# Mutations in a helical minibinder designed against ribosomal protein uL13

The target was uL13, a protein of the bacterial large ribosomal subunit. Its site combined hydrophobic and charged residues on helices, tyrosines on strands, and neighbouring loops.

Target sequence: MKSYMAKPNEVERKWYVVDAEGKTLGRLSSEIATILRGKNKPEFTPHVDTGDFVIVVNAEKVALTGKKLDQSFYTYHTGHPGGLRQVSFRRLLAEKPESLVYNAVKGMLPKTRLGRQMLTKLKVYAGPNHKHEAQQPEALELL

Starting binder, 85 residues: GEEEEEELLINVFVFLQLLKEGRSASALSEFVEDNPEYRDEIVDALIDIAEEMGITADELLDFVKDNPDLRRELRAAIRARRHHQ

Here is the predicted structure of the unmutated complex.
């Protein structure tokens, strides 16, 4: 019988580093969401954020599924005059890889105050370096 | 604004990547409800980006099968484009 129920100020949190290179967006984000929610921890309690911090590096090297994304474009009109816009999926990955990963994880978290709190523990970096050495993060290999 | 519209496109792209990976659409339903002012734009982006990714109308409709309101809107929008074209 579990005799301990986690309280917010008593939760011990680890910091993990995850390398996004070669991982598909859905697999990466699903595993990160599990860690942020704390569902992998024995003290998991649905109303308390028991999750850990996750640092993602190499977000620019995440694997995307689908045909010829390098040359695909989406063209749309805004509601403004002169508002024809064209967005390249290659450009999105090149310029906003952090946003791709961040929003994939966000979509797998609850839309509650608790879920927003969990999301603050996610730190995403396009390249191989991060700014959290002081937290002594542990490398985590995702399956 | 342009920033909000770019974020919308990023999210639609993410959802369609999840479709190609065989994952569920539960987050898409929540996204639509969180952005009611962009509902028509989200529907249009889903259709257009799915076509660019080689996702068929049937695959897209199956992806949202657990959200009857969204599925109905997508079906109507797809048919309206075919009729208009």
């Amino acid at each position: 019988m579990k005799s301990y129920m986690a309280k917010p100020n008593e939760v011990e949190r680890k910091w993990y580093v995850v390398d996004a290179e070669g991982k598909t967006l859905g697999r990466l984000s699903s595993e990160i969401a599990t860690i942020l929610r704390g569902k992998n921890k024995p003290e998991f309690t649905p109303h308390v954020d028991t999750g850990d911090f996750v640092i993602v590096v190499n977000a620019e090297k995440v694997a995307l599924t689908g045909k010829k994304l390098d040359q695909s474009f989406y063209t749309y009109h805004t509601g403004h005059p002169g508002g024809l816009r064209q967005v390249s999926f290659r450009r999105l990955l090149a310029e906003k890889p952090e946003s791709l990963v961040y929003n994939a994880v966000k979509g797998m978290l609850p839309k509650t105050r608790l879920g927003r709190q969990m999301l603050t523990k996610l730190k995403v970096y396009a390249g191989p370096n991060h700014k959290h050495e002081a937290q002594q993060p542990e490398a985590l290999e995702l399956l | 604004g342009e920033e909000e519209e770019e974020e919308l496109l990023i999210n639609v792209f993410v959802f369609l990547q999840l479709l190609k990976e065989g994952r569920s659409a539960s987050a898409l339903s929540e996204f639509v409800e969180d952005n009611p002012e962009y509902r028509d734009e989200i529907v249009d982006a889903l259709i257009d980006i799915a076509e660019e990714m080689g996702i068929t109308a049937d695959e897209l409709l199956d992806f949202v099968k657990d959200n009857p309101d969204l599925r109905r809107e997508l079906r109507a929008a797809i048919r309206a484009r075919r009729h208009h074209q």

The binder's first helix made most of the initial contacts. Its Ile10, Phe13 and Val14 gathered around target Leu100, while its Glu21 hydrogen-bonded to target Thr24 and the backbone of Leu25, Gly26 and Arg27. All structures were predicted, and every effect came from comparing computed interfaces, with nothing measured. Each mutant was compared with the reference, the best design up to that point.

## 1. I49Y

The I49Y mutant was assessed first, and its predicted binding was on par with that of the starting design. On the binder's third helix, Ile49 had rested against target Tyr74 and Phe89, whereas tyrosine met Phe73 and Phe89 in a shifted pose. Exchanging one aromatic neighbour for another apparently offered no advantage, and the mutation was not kept.

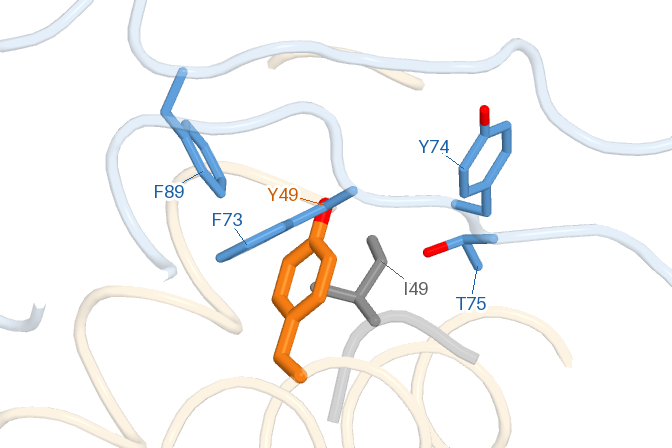
I49Y near target Phe73, Tyr74 and Phe89, with the old side chain in gray, the new one in orange and target residues in blue. Here and below, any dashes link polar atoms that lie close in one sampled model; a bond that most other predictions lack is treated as absent in the text.

## 2. E2D

When E2D was introduced into the reference, predicted binding was essentially unchanged. Binder Glu2 had only grazed target Arg85. The aspartate formed a salt bridge with that arginine, but binder Glu5 lost its own, suggesting that the charge pair had merely moved.

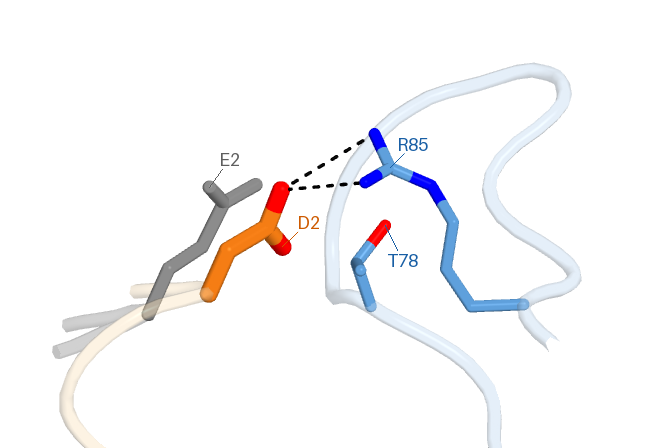
E2D beside target Thr78 and Arg85.

## 3. V14Y+E30Y

Our model estimated that V14Y+E30Y greatly diminished binding. Binder Val14 had nestled among target Leu25, Leu100 and Ala104, and binder Glu30 had lain against target Lys111. The mutant could not be placed reliably. Tyrosine may have been too bulky at position 14, although neither mutation was tested alone.

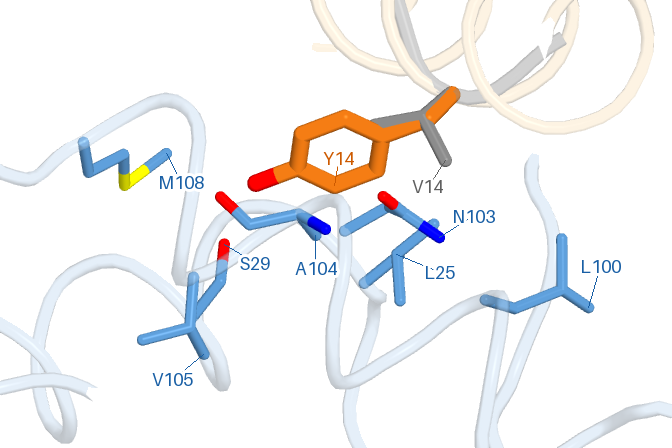
V14Y overlaid on the reference pose, among target Leu25, Leu100, Ala104 and Met108.

## 4. A45Y

For the A45Y mutant, computed binding was comparable to that of the reference. Ala45, on the binder's third helix, had made no consistent contact, whereas tyrosine reached target Tyr76. That gain was perhaps offset as binder Glu7 lost its hydrogen bond to target Asn103 and binder Leu18 lost its packing against target Met108.

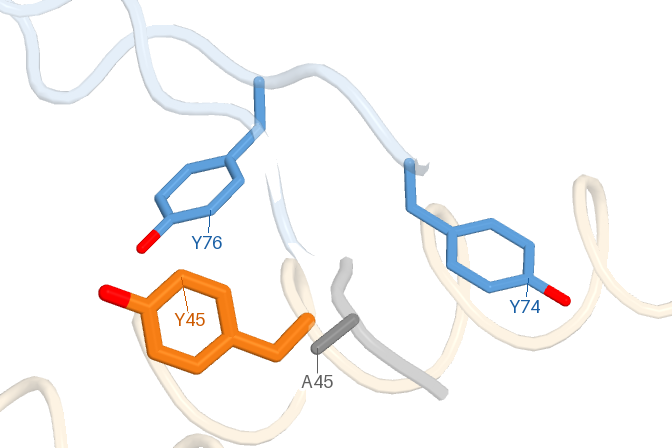
A45Y beside target Tyr74 and Tyr76.

## 5. E2K

Introducing E2K left modelled binding much as it was. Like the glutamate before it, binder Lys2 hardly engaged target Arg85. Tolerance of a charge reversal suggested that this end of the helix contributed little in this pose.

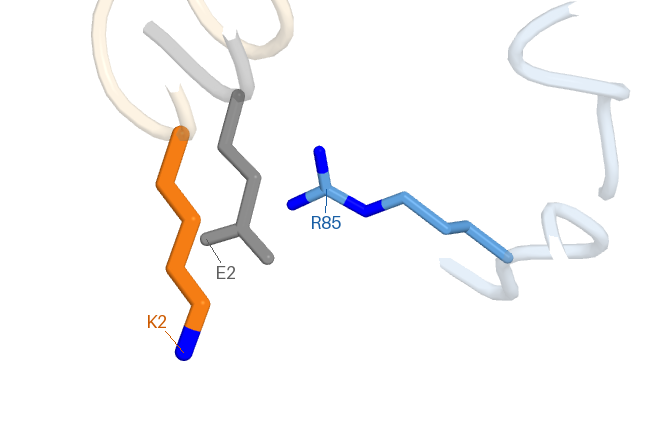
E2K beside target Arg85.

## 6. E6R

The model estimated that E6R did not appreciably change binding. Binder Glu6 had formed a salt bridge with target Lys96, while arginine leaned on target Leu92 instead. Either the bridge was worth little or packing by the long side chain made up for it.

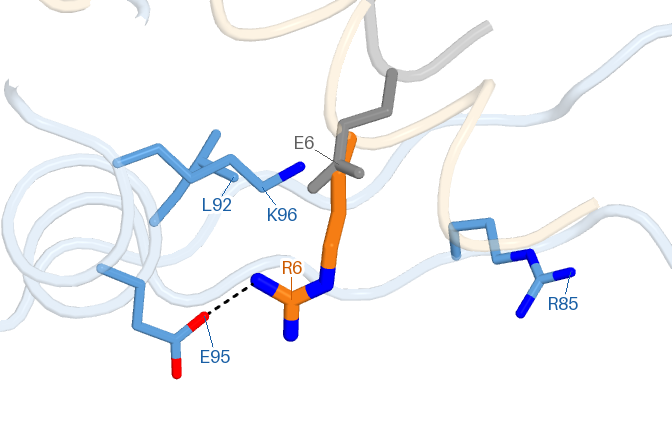
E6R near target Arg85, Leu92, Glu95 and Lys96.

## 7. E30D

Binding of the E30D mutant was predicted to be about equal to that of the reference. On the binder's second helix, both glutamate and aspartate lay against target Lys111, so shortening the side chain preserved both charge and contact.

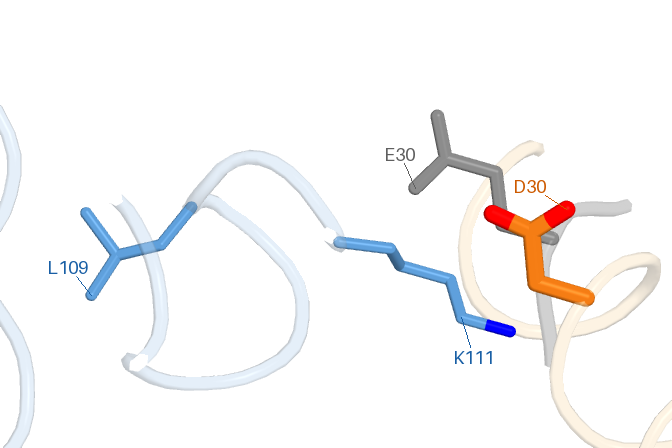
E30D beside target Leu109 and Lys111.

## 8. V14L+Q17Y

When V14L+Q17Y was introduced, predicted binding was weakened. Binder Leu14 retained target Leu100 and Ala104 as neighbours but traded Leu25 for Asn103. Binder Tyr17 kept the glutamine's contacts with target Leu64 and Thr65 and added a hydrogen bond to the latter. However, the pose moved, and binder Glu5 and Glu6 lost their salt bridges. Added bulk at either mutated position may have displaced the helix.

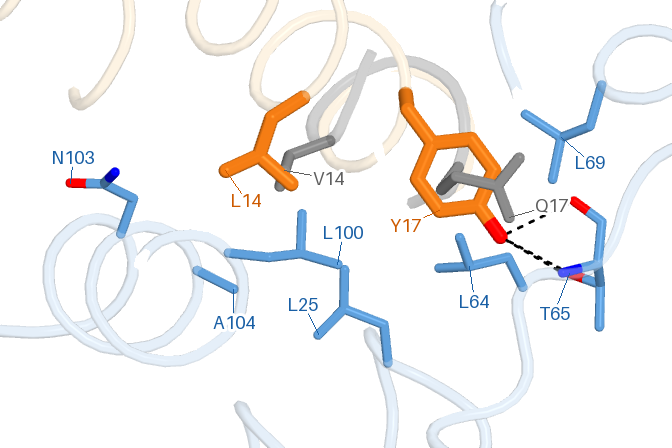
V14L+Q17Y among target Leu25, Leu64, Thr65, Leu100, Asn103 and Ala104.

## 9. F13H+E21R

By our model's estimate, F13H+E21R sharply reduced binding. No dependable pose emerged. Binder Phe13 had occupied a hydrophobic patch of target Leu64, Leu69, Phe89 and Leu100, which would probably suit histidine less well. Arginine at binder position 21 could not accept the backbone hydrogen bonds that glutamate had. Either change could have been responsible.

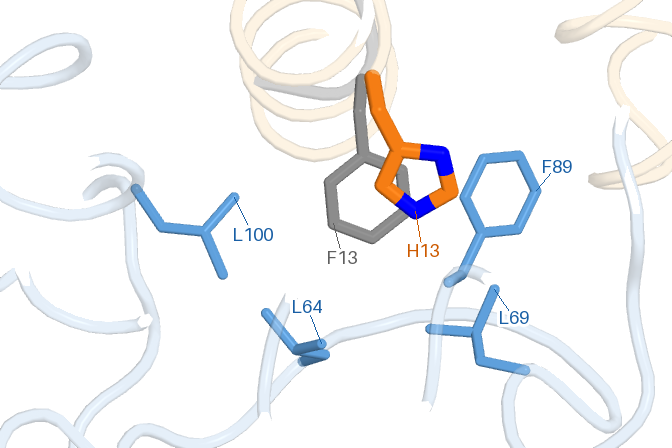
F13H overlaid on the reference pose, among target Leu64, Leu69, Phe89 and Leu100.

## 10. E21H

The E21H mutant was assessed next, and its computed binding was weaker than that of the reference. Its placement was uncertain. Binder Glu21 had engaged the backbone of target Leu25, Gly26 and Arg27 at the start of a helix. Free amide groups and the helix dipole favor a carboxylate at such sites, and histidine was probably a poor substitute.

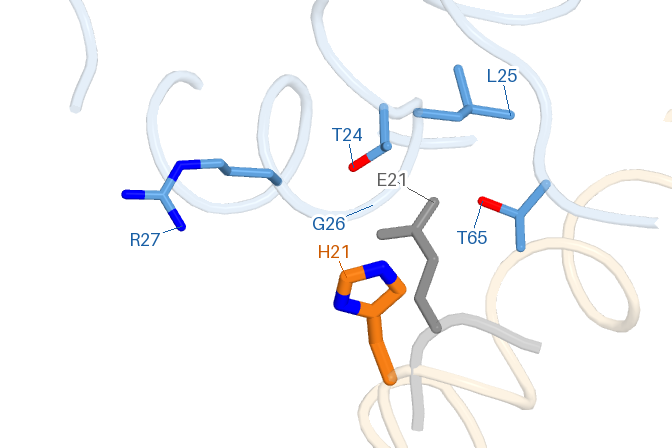
E21H overlaid on the reference pose, beside target Thr24, Leu25, Gly26 and Arg27.

## 11. V14A

When V14A was introduced, predicted binding was greatly improved. Binder Val14 had pressed against target Leu25, Leu100 and Ala104, while alanine only brushed Gly26, Ser29, Ala104 and Met108. The pose shifted: binder Ile10 exchanged target Ser99 for Ala104, and binder Glu7 gained a salt bridge with target Lys106 while losing its hydrogen bond to Asn103. Since alanine itself touched so little, the benefit plausibly came from giving the helix room to settle. This mutant replaced the starting design as the reference.

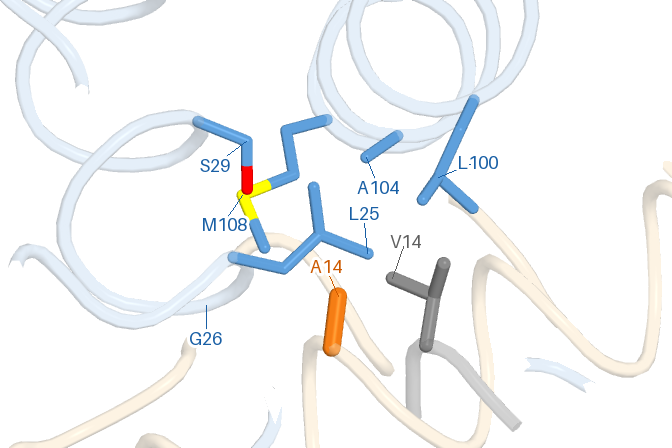
V14A among target Leu25, Gly26, Ser29, Leu100, Ala104 and Met108.

## 12. E5S+F15N

Our model estimated that E5S+F15N made no real difference to binding. Binder position 5 stayed at the fringe of target Tyr76, and binder Asn15 largely gave up the phenylalanine's contact with target Met108. A new hydrogen bond from binder Asn11 to the backbone of target Asn103 may have compensated. Neither mutation was retained.

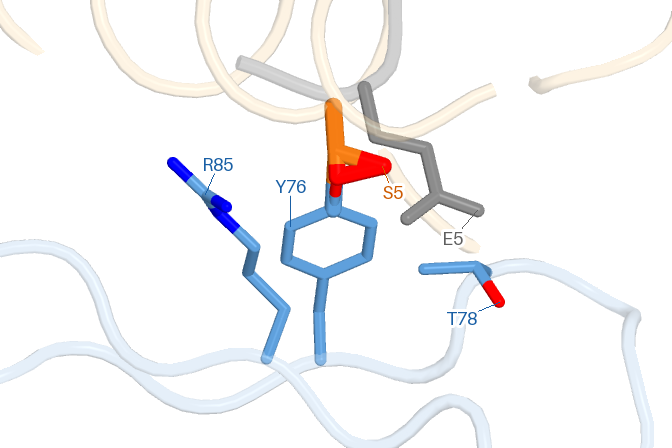
E5S near target Tyr76, Thr78 and Arg85.

## 13. L9K+E41D

For the L9K+E41D mutant, modelled binding was far weaker than that of the reference. Binder Leu9 had packed against target Tyr76 and Val87, whereas lysine merely skimmed Phe89. Binder position 41 had no stable contact in either form. Lost hydrophobic packing at position 9 was the likelier cause, though it was not isolated.

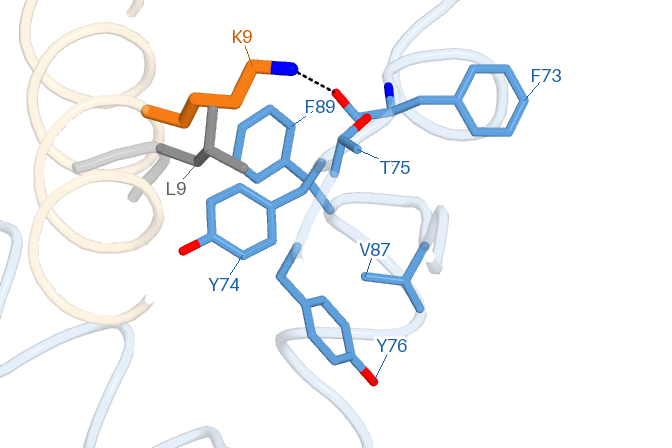
L9K near target Tyr74, Tyr76, Val87 and Phe89.

## 14. Q17E

Adding Q17E to the reference improved predicted binding. In the pose adopted after V14A, binder Gln17 already hydrogen-bonded to the backbone of target Leu25 and Gly26. Glutamate kept those bonds and engaged both the backbone and side chain of target Thr65. Its negative charge probably suited the start of the target helix better than a neutral amide. Q17E was carried forward with V14A.

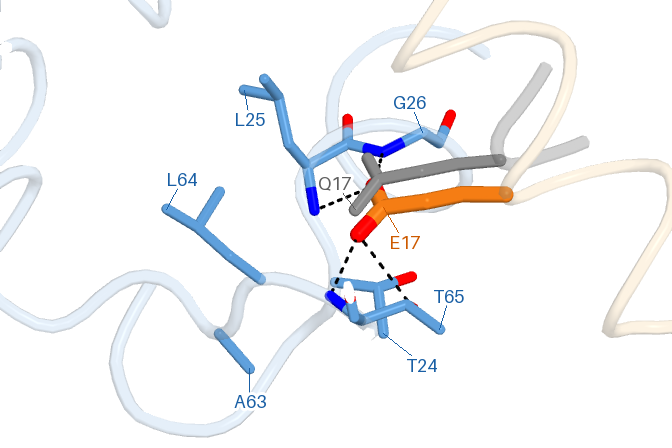
Q17E beside target Thr24, Leu25, Gly26 and Thr65.

## 15. E7Q+E21R

The model estimated that E7Q+E21R severely diminished binding. Binder Gln7 stayed against target Asn103 but lacked the glutamate's salt bridge with Lys106. At binder position 21, arginine forfeited a hydrogen bond to target Thr24 and a salt bridge with Arg27, which it might also have repelled. The lost charge pairs offered a plausible explanation, but their shares could not be separated.

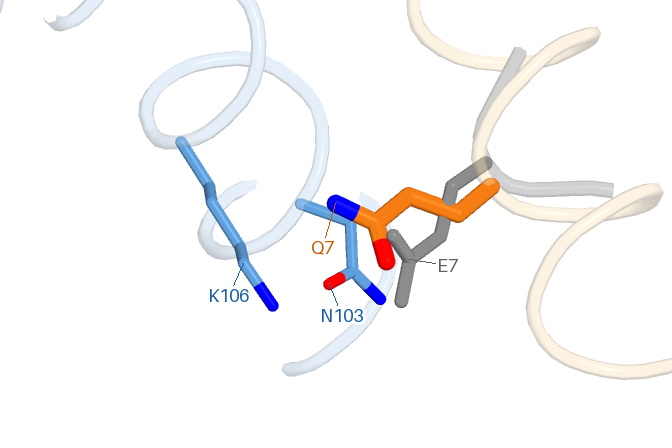
E7Q beside target Asn103 and Lys106.

## 16. E6I+R39V

Binding of the E6I+R39V mutant was predicted to be stronger than that of the reference. Binder Glu6 had contacted target Leu92 and Lys96, whereas isoleucine lay against target Tyr76, which also gained a hydrogen bond with binder Glu2. Binder position 39 made no lasting contact before or after. Nonpolar packing on the tyrosine may have helped, although an indirect effect of R39V could not be excluded. Both mutations entered the reference.

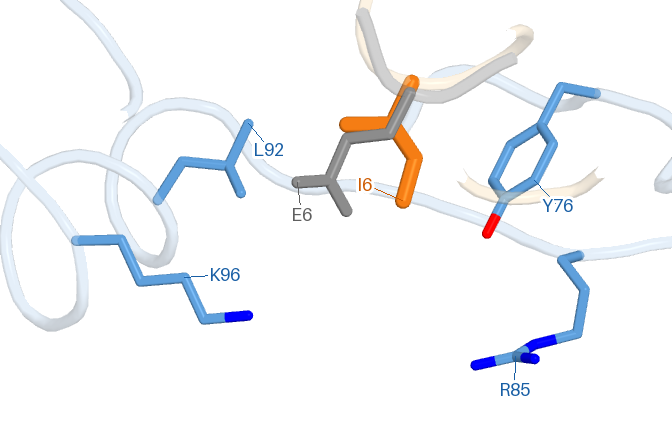
E6I near target Tyr76, Arg85, Leu92 and Lys96.

## 17. E17V

When E17V was introduced, computed binding was drastically weakened. Binder Glu17 had linked target Leu25, Gly26 and Thr65 through hydrogen bonds that a valine side chain cannot make. The mutant had no trustworthy pose, consistent with the loss of a polar anchor.

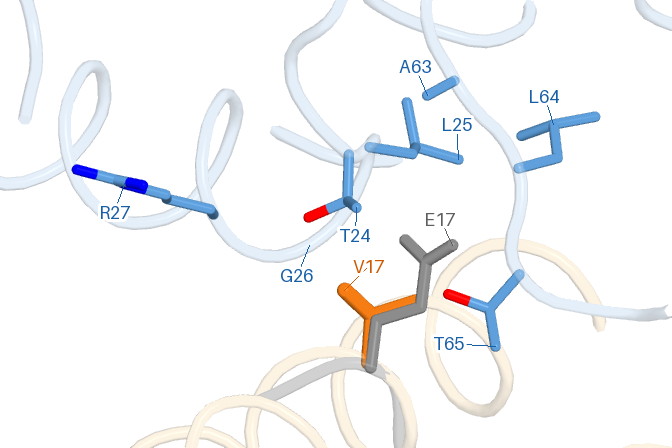
E17V overlaid on the reference pose, beside target Leu25, Gly26, Leu64 and Thr65.

## The final design and what uL13 wants from a binder

The best design was mutant 16, which carried E6I+V14A+Q17E+R39V. Its interface was modelled with confidence, and its predicted binding was far stronger than that of the starting design.

Final sequence: GEEEEIELLINVFAFLELLKEGRSASALSEFVEDNPEYVDEIVDALIDIAEEMGITADELLDFVKDNPDLRRELRAAIRARRHHQ

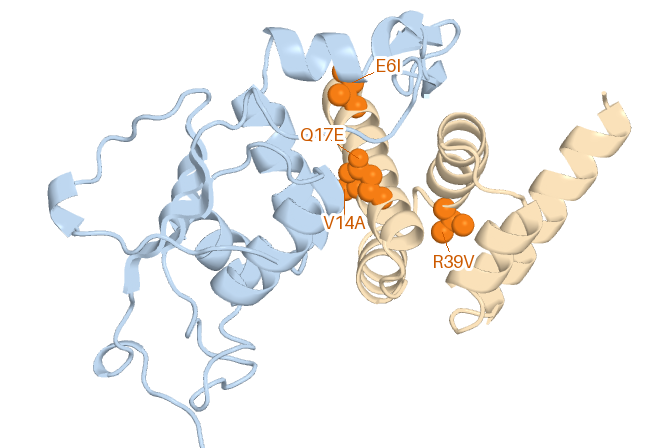
The final complex, with the target in pale blue, the binder in pale orange and side chains that differ from the start as orange spheres.

The predictions favored a binder helix with a hydrophobic face and well-placed acidic residues. In the final model, binder Ile6 and Leu9 covered target Tyr76, binder Ile10 met target Leu92, Leu100 and Ala104, and binder Phe13 met target Leu64 and Phe89. Single mutations gave the clearest support to a small side chain at binder position 14 and to glutamates at positions 17 and 21, near the start of the target helix at Leu25. Evidence for nonpolar residues at binder positions 6, 9 and 13, and for an acid at position 7 opposite target Lys106, came from paired mutations and was less certain.

The predictions argued against replacing binder Glu17 or Glu21 and, more tentatively, against bulk at position 14 or polar side chains at positions 9 and 13. Single changes at binder positions 2, 30, 45 and 49 made little difference, even when they created a contact. Making room for the helix and matching a carboxylate to the target's backbone were favored over adding larger side chains.